# Substitutions in a minibinder against ribosomal protein S7

The starting design is a 63-residue, three-helix minibinder that lays its second and third helices against a largely helical face of its target, 30S ribosomal protein S7.

Target sequence: MNTVERLLNKLMRSEKWTGKKYSAYRVLREAFEIVAERTKQNPVQVLINAIENAAPREEVTRLKYGGIAVPKAVDVSPSRRVDVALRNIAIGATNASFKSKKPIANCLADEIMNAAKNDAASFAVNKKEEIERIAASAR

Starting design: MSEEDRAILRALRRRLRRARSPEARLGYWALYLARLVIVAPKDSPEFQEAKREGMRIFDELRQ

Co-folded model of the target and the binder:
């Protein structure tokens, strides 16, 4: 299962979408339409900005030295950077949909727009900053 | 860009070309673009072409 299918599967697990006839692809299309309308920009450029801001560059891993696990900051691989960014965008949208009566497509559009602005309202931006802040402290 | 990155990008491009619905094309394109955002220079022809392709896919969906 590729990363796009994983993102869409997380959206499908939303209570508002489970057992419905909607496809996760349709949710993505609807979110893009909302982004285009609200920002008056091409949603492609907005998505690019959101991914850049949501993808952590460094993270902490635990390395063993003589049986003791020591935290160490390491670079995040390209595959993992993509996965983390997309996963956290989906989680942010799903959580917002659970907490509100907003349609999932509106929540996804909001998350993408907030992440594109590097706004703390974005769940994905908050997680990226937390991951990188922890990595900075382990330097 | 690594051989692994190039292999992943090629696989995503094949799936994009085989997608039968505009929505599926948008989904596979989004993943292809997300990888390029991370691994390719912003001024590369491949990145710029992916952006243009995304604009075309979205325009098709607005029918």
């Amino acid at each position: 299962m590729n990363t796009v299918e994983r993102l869409l599967n997380k959206l499908m697990r939303s209570e508002k979408w489970t057992g419905k006839k909607y496809s996760a692809y349709r949710v993505l299309r609807e979110a893009f339409e909302i982004v285009a309308e609200r920002t008056k920009q091409n949603p492609v450029q907005v998505l690019i900005n959101a991914i850049e801001n949501a993808a952590p560059r460094e993270e902490v891993t635990r390395l063993k030295y003589g049986g003791i696990a020591v935290p160490k900051a390491v670079d995040v691989s390209p595959s993992r950077r993509v996965d983390v960014a997309l996963r956290n965008i989906a989680i942010g949208a799903t959580n917002a949909s659970f907490k509100s009566k907003k349609p999932i497509a509106n929540c996804l559009a909001d998350e993408i727009m907030n992440a594109a602005k590097n706004d703390a309202a974005s769940f994905a931006v908050n997680k990226k900053e937390e991951i990188e802040r922890i990595a900075a402290s382990a330097r | 860009m690594s051989e692994e990155d190039r292999a992943i990008l090629r696989a995503l491009r094949r799936r994009l070309r085989r997608a039968r619905s505009p929505e599926a094309r948008l989904g596979y394109w989004a993943l292809y673009l997300a990888r390029l955002v991370i691994v390719a220079p912003k001024d590369s022809p491949e990145f710029q072409e992916a952006k243009r392709e995304g604009m075309r896919i979205f325009d098709e969906l607005r029918q």

Along binder helix 2, L26 and W29 meet target F32, while L33, A34 and V37 cover target I48 and I51, and I38 lies against target P78, R81 and V82. Helix 3 adds F47, K51, M55, F58 and L61. Salt bridges join binder E23 to target R29 and binder K42 to target E52.

All structures and effects described here come from computation, not experiment. Each trial alters the baseline, meaning the best design so far.

## Trial 1: R15→I and K51→L

R15→I with K51→L is predicted to render the binder less potent. In the baseline, R15 of helix 1 only grazes target N2, whereas K51 hydrogen-bonds to target Q45 and rests against I48. Leucine cannot form that bond, which may matter, but the variant has no reliable pose to inspect.

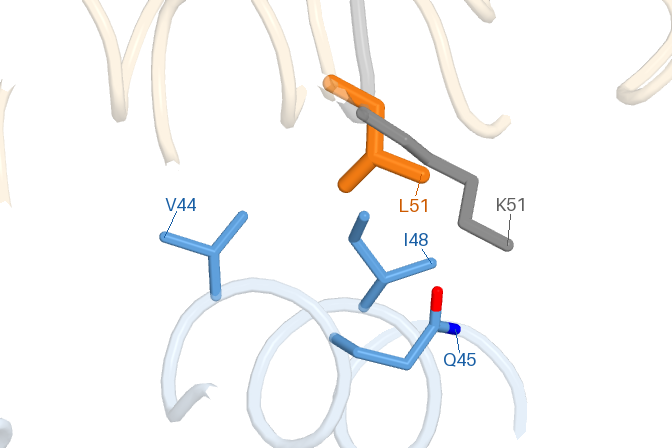
K51→L near target V44, Q45 and I48, with the old side chain gray, the new one orange and target residues blue. Dashes in these pictures mark polar contacts in a single prediction; the text follows the consensus of the predictions, so the two can differ.

## Trial 2: L26→E and F58→D

The L26→E, F58→D variant, set against the baseline, is a weaker binder in the model. Binder L26 and F58 both contact target F32, from helices 2 and 3 respectively. The variant cannot be placed with confidence, plausibly because burying carboxylates beside an aromatic ring is costly.

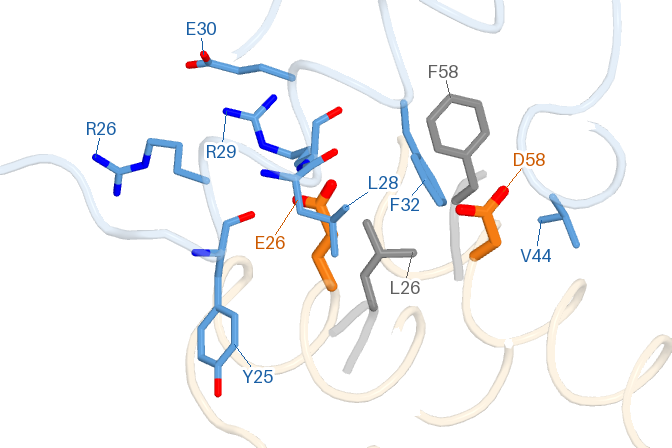
L26→E and F58→D laid onto the earlier design's pose, near target L28, R29 and F32.

## Trial 3: K42→R and F58→W

For the K42→R, F58→W variant, the predicted strength of binding grows. Arginine keeps the binder loop's salt bridge to target E52. Tryptophan retains target F32, E33 and P43 but not A36, and binder W29 loses target F32. These contacts do not explain the gain, though a broader ring or arginine's paired hydrogen-bond donors could contribute. Both substitutions enter the baseline.

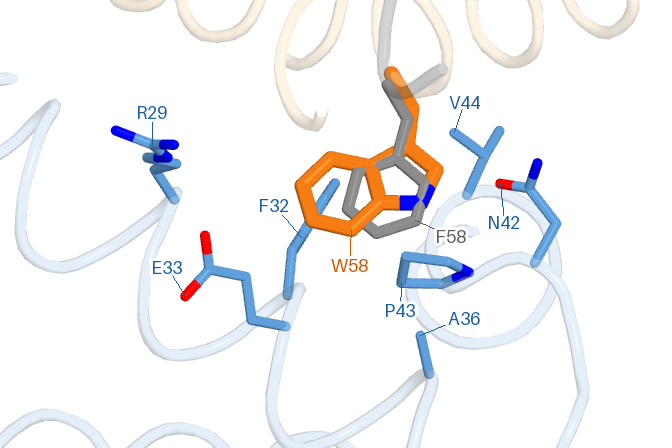
F58→W among target F32, E33, A36 and P43.

## Trial 4: V37→Y and F47→L

V37→Y with F47→L is expected to make the binder far less potent. Both original side chains lean on target I48, and V37 also meets target E52. No dependable pose emerges. Tyrosine may crowd a space suited to valine, while leucine may cover less than phenylalanine.

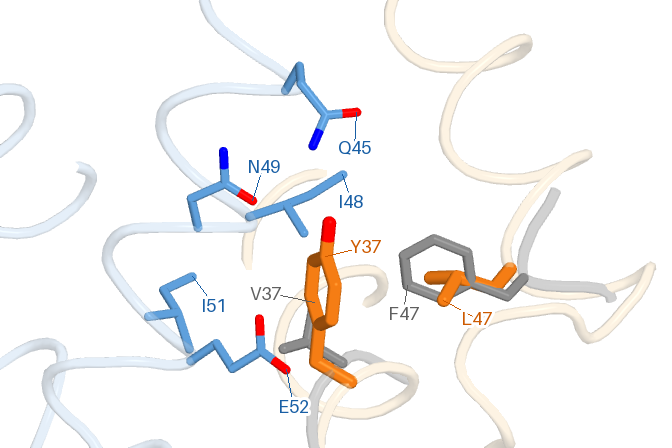
V37→Y and F47→L laid onto the earlier design's pose, near target I48, I51 and E52.

## Trial 5: R42→L and M55→S

The R42→L, M55→S variant is modelled as a much weaker binder than the baseline. Leucine removes the charge that pairs with target E52, and serine shortens a side chain that reaches target N42 and V44. The new arrangement is uncertain, so either loss could contribute.

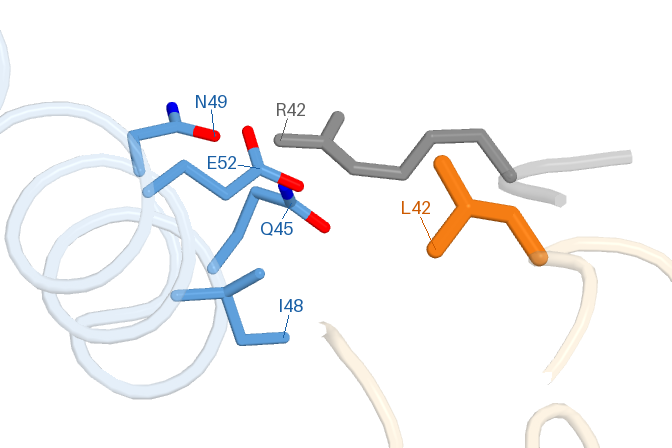
R42→L near target I48, N49 and E52.

## Trial 6: A24→S and W58→F

With A24→S and W58→F, the computed strength of binding shrinks. Serine adds polarity where A24 of helix 2 touches target Y25, and phenylalanine restores the smaller ring beside target F32. The result fits a preference for tryptophan, but the paired edits and an unresolved pose leave that unproven.

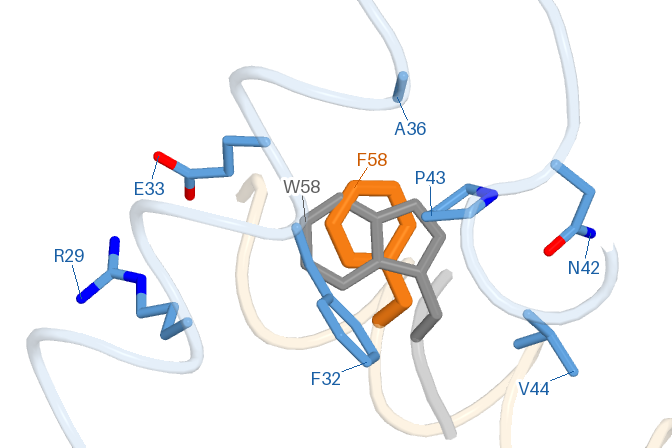
W58→F beside target F32, E33 and P43.

## Trial 7: R42→E and W58→F

R42→E with W58→F renders the binder far less potent in the prediction. The smaller ring now accompanies a charge reversal opposite target E52. Repulsion between the two glutamates is a reasonable inference, although no trustworthy structure shows it.

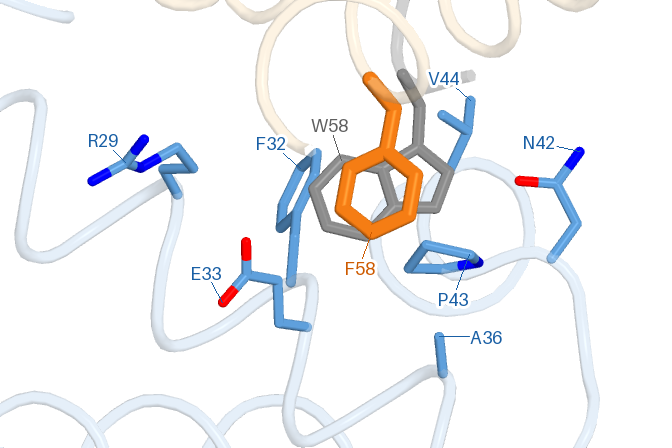
W58→F with target F32, A36 and P43 nearby.

## Trial 8: R42→I and K51→H

The R42→I, K51→H variant is a weaker predicted binder than the baseline, with no settled pose. Isoleucine cannot form a salt bridge with target E52. Histidine can hydrogen-bond, but may lack the reach that lets lysine lie along target I48 and engage Q45.

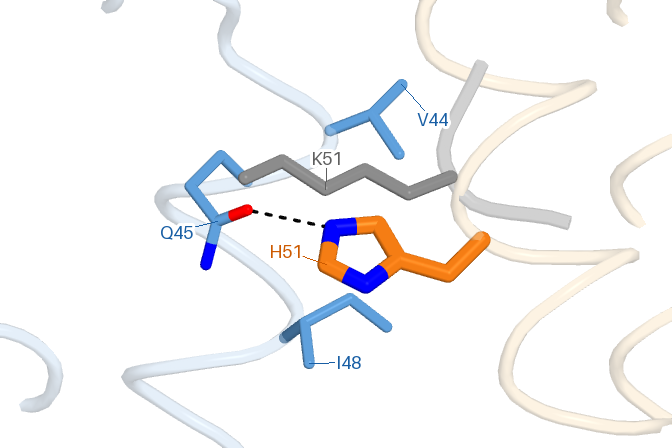
K51→H near target V44, Q45 and I48.

## Trial 9: L12→A and I38→T

For L12→A with I38→T, the expected strength of binding falls. L12 in helix 1 has no lasting target contact, while I38 nestles against target P78, R81 and V82. With the pose in doubt, threonine's polarity and a loosening of the binder's own fold by alanine are both possible causes.

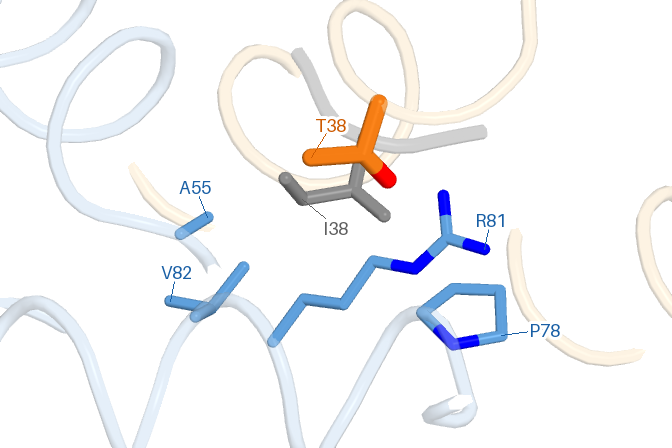
I38→T among target A55, P78, R81 and V82.

## Trial 10: R15→Q and R42→E

R15→Q with R42→E is predicted to leave the binder less potent. R15 merely brushes target M1 and N2, so replacing the salt bridge to target E52 with like charges seems the likelier cause. The variant's own contacts cannot be assigned reliably.

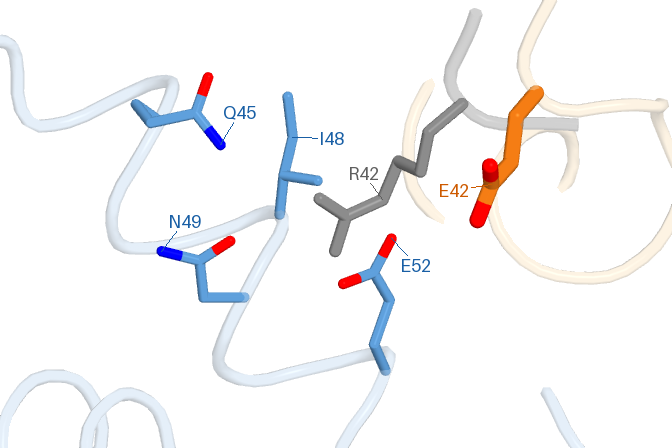
R42→E near target Q45, N49 and E52.

## Trial 11: F47→I and W58→K

The F47→I, W58→K variant, set against the baseline, is computed to be a far weaker binder. Helix 3 gives up aromatic rings that meet target I48 and the patch around target F32. No clear pose results, perhaps because neither replacement offers a comparably broad, flat surface.

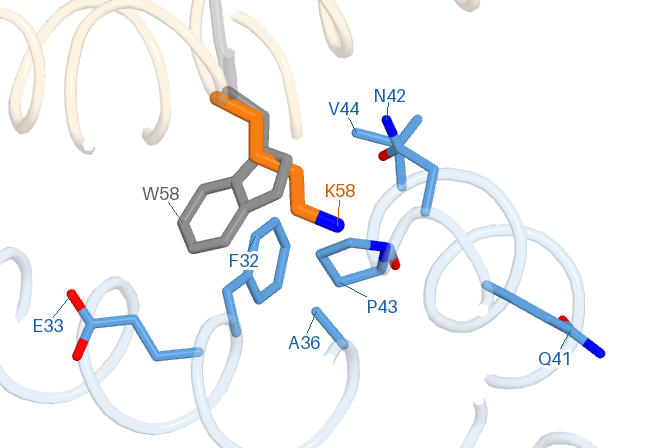
W58→K laid onto the earlier design's pose, near target F32, E33 and P43.

## Trial 12: A24→E and L33→I

For the A24→E, L33→I variant, the predicted strength of binding grows greatly. These helix 2 positions keep their respective partners, target Y25 and I48. The gains appear elsewhere: binder W29 now meets target F32 and L47, and binder I38 reaches target A55. The helix may be seating more closely, though neither substitution can be credited alone. Both are carried forward.

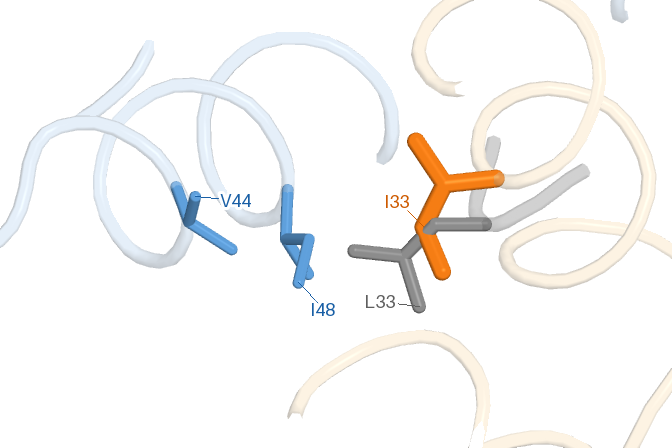
L33→I beside target V44 and I48.

## Trial 13: I38→M and K51→L

I38→M with K51→L renders the binder far less potent in the model. Methionine trades target V82 for I51, while leucine forfeits the hydrogen bond to target Q45 and only skims I48. Binder W29 also loses target F32 and L47. New contacts, such as binder Y28 with target N2, apparently do not compensate.

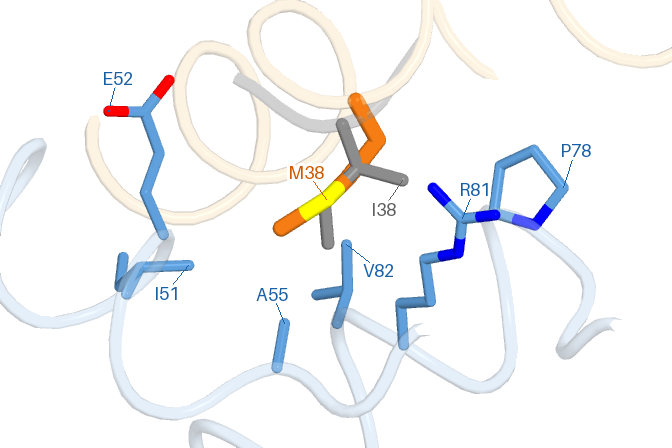
I38→M among target I51, A55, P78, R81 and V82.

## Trial 14: E24→A and K51→L

The E24→A, K51→L variant is expected to be a much weaker binder than the baseline. Alanine still touches target Y25, but leucine again lacks the bond to target Q45, and binder W29 again leaves target F32 and L47. Every variant carrying K51→L fares worse, which implicates it without isolating it.

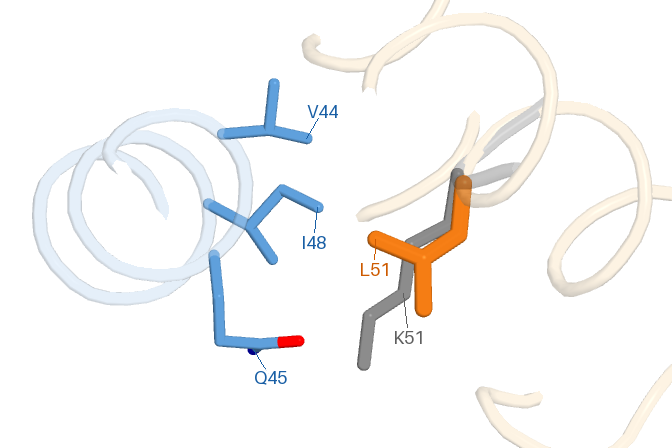
K51→L beside target V44, Q45 and I48.

## Trial 15: A30→V and L31→P

With A30→V and L31→P, the computed strength of binding grows. In helix 2, A30 scarcely reaches target L28 and L47, whereas the larger valine rests on target L86. L31, by now against target L11 and M12, gives way to a proline that just grazes target L86. Binder A34 gains target V82, while binder W29 loses target F32.

Valine may fill a hydrophobic gap, and proline, which usually disrupts helices, may alter how this one sits. Their effects cannot be separated, and both join the baseline.

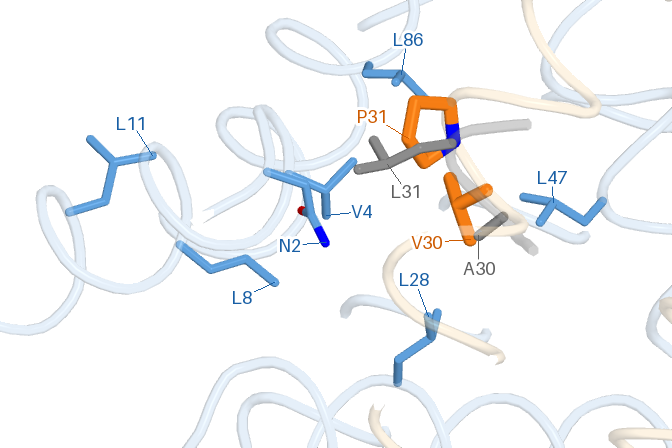
A30→V and L31→P near target L11, L28, L47 and L86.

## Trial 16: I33→E and A34→K

I33→E with A34→K is predicted to make the binder far less potent. I33 covers target I48, and A34 fits against target I51 and V82. The variant finds no convincing pose, probably because these hydrocarbon side chains cannot replace the water that buried charges must shed.

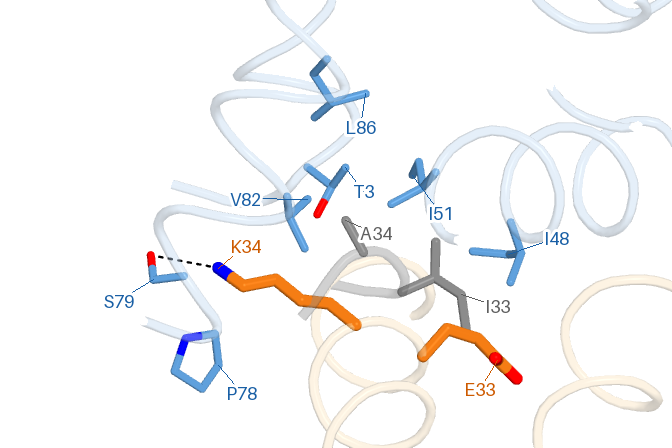
I33→E and A34→K near target I48, I51 and V82.

## Trial 17: E4→Y and R35→Y

The E4→Y, R35→Y variant is modelled as an equivalent binder to the baseline. Position 4 in helix 1 stays at the fringe of target S79. Binder Y35 loses arginine's hydrogen bond to that serine but spreads over target P78, S79 and V82, so added packing may offset the loss. Neither substitution is retained.

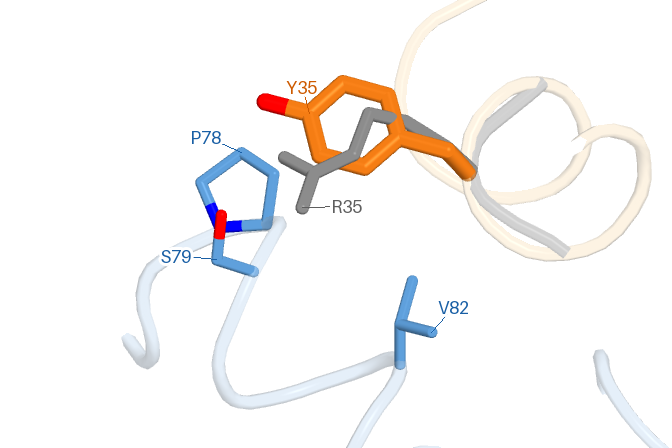
R35→Y beside target P78, S79 and V82.

## Trial 18: I38→V and M55→G

For I38→V with M55→G, the predicted strength of binding persists. Valine keeps target P78 and R81 but releases A55 and V82, while glycine gives up target N42 and hardly reaches V44. The lost contacts seem dispensable here, which suggests that R42→L matters more than M55→S in trial 5. The baseline stands.

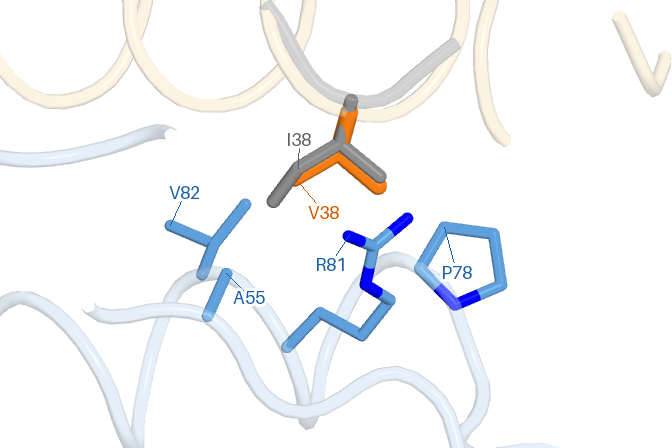
I38→V among target A55, P78, R81 and V82.

## Trial 19: E23→Y and E24→Q

E23→Y with E24→Q is expected to render the binder neither more nor less potent. Tyrosine lies against target Y25 and R29, perhaps making up for the lost salt bridge to R29. Binder E24 by now only brushes target Y25, and glutamine makes no consistent contact. Neither substitution is adopted.

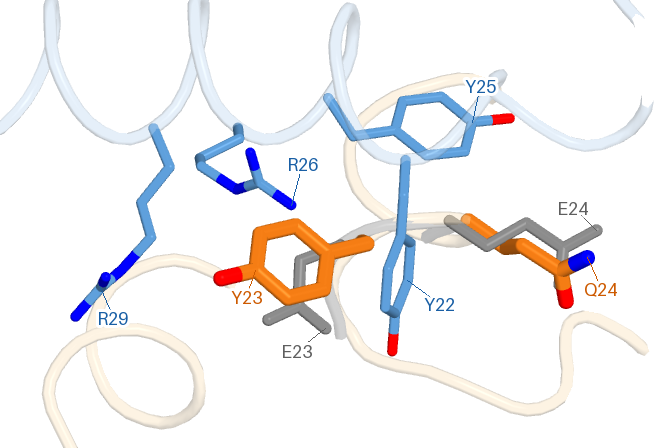
E23→Y and E24→Q near target Y22, Y25, R26 and R29.

## The final design and what the target wants

The best design comes from trial 15. It carries A24→E, A30→V, L31→P, L33→I, K42→R and F58→W, and is predicted to bind far better than the start, with a confidently modelled interface.

Final design: MSEEDRAILRALRRRLRRARSPEERLGYWVPYIARLVIVAPRDSPEFQEAKREGMRIWDELRQ

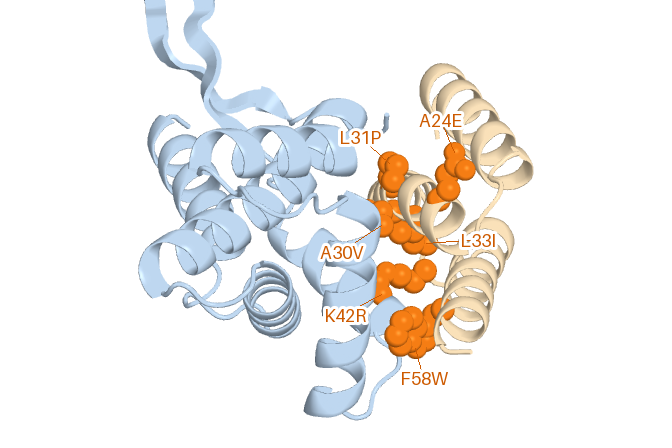
The final complex, with the target pale blue, the binder pale orange and side chains that differ from the start as orange spheres.

The predictions favor compact hydrophobic side chains along binder helix 2: V30 against target L86, I33, A34 and V37 over target I48 and I51, and isoleucine or valine at position 38 beside target P78. Aromatic binder residues surround them, with W29 on target V44 and L47, F47 on target I48, and W58 on target F32. The favored polar contacts are a positive charge at binder position 42 for target E52 and a long hydrogen-bond donor at position 51 for target Q45. Binder positions 4, 23, 24, 35 and 55 appear more accommodating.

Because the substitutions come in pairs, these individual preferences remain inferences. The predictions argue against charges at binder positions 26, 33, 34 and 58, a bulky ring at 37, and the loss of the aromatic at 47, the positive charge at 42 or the lysine at 51.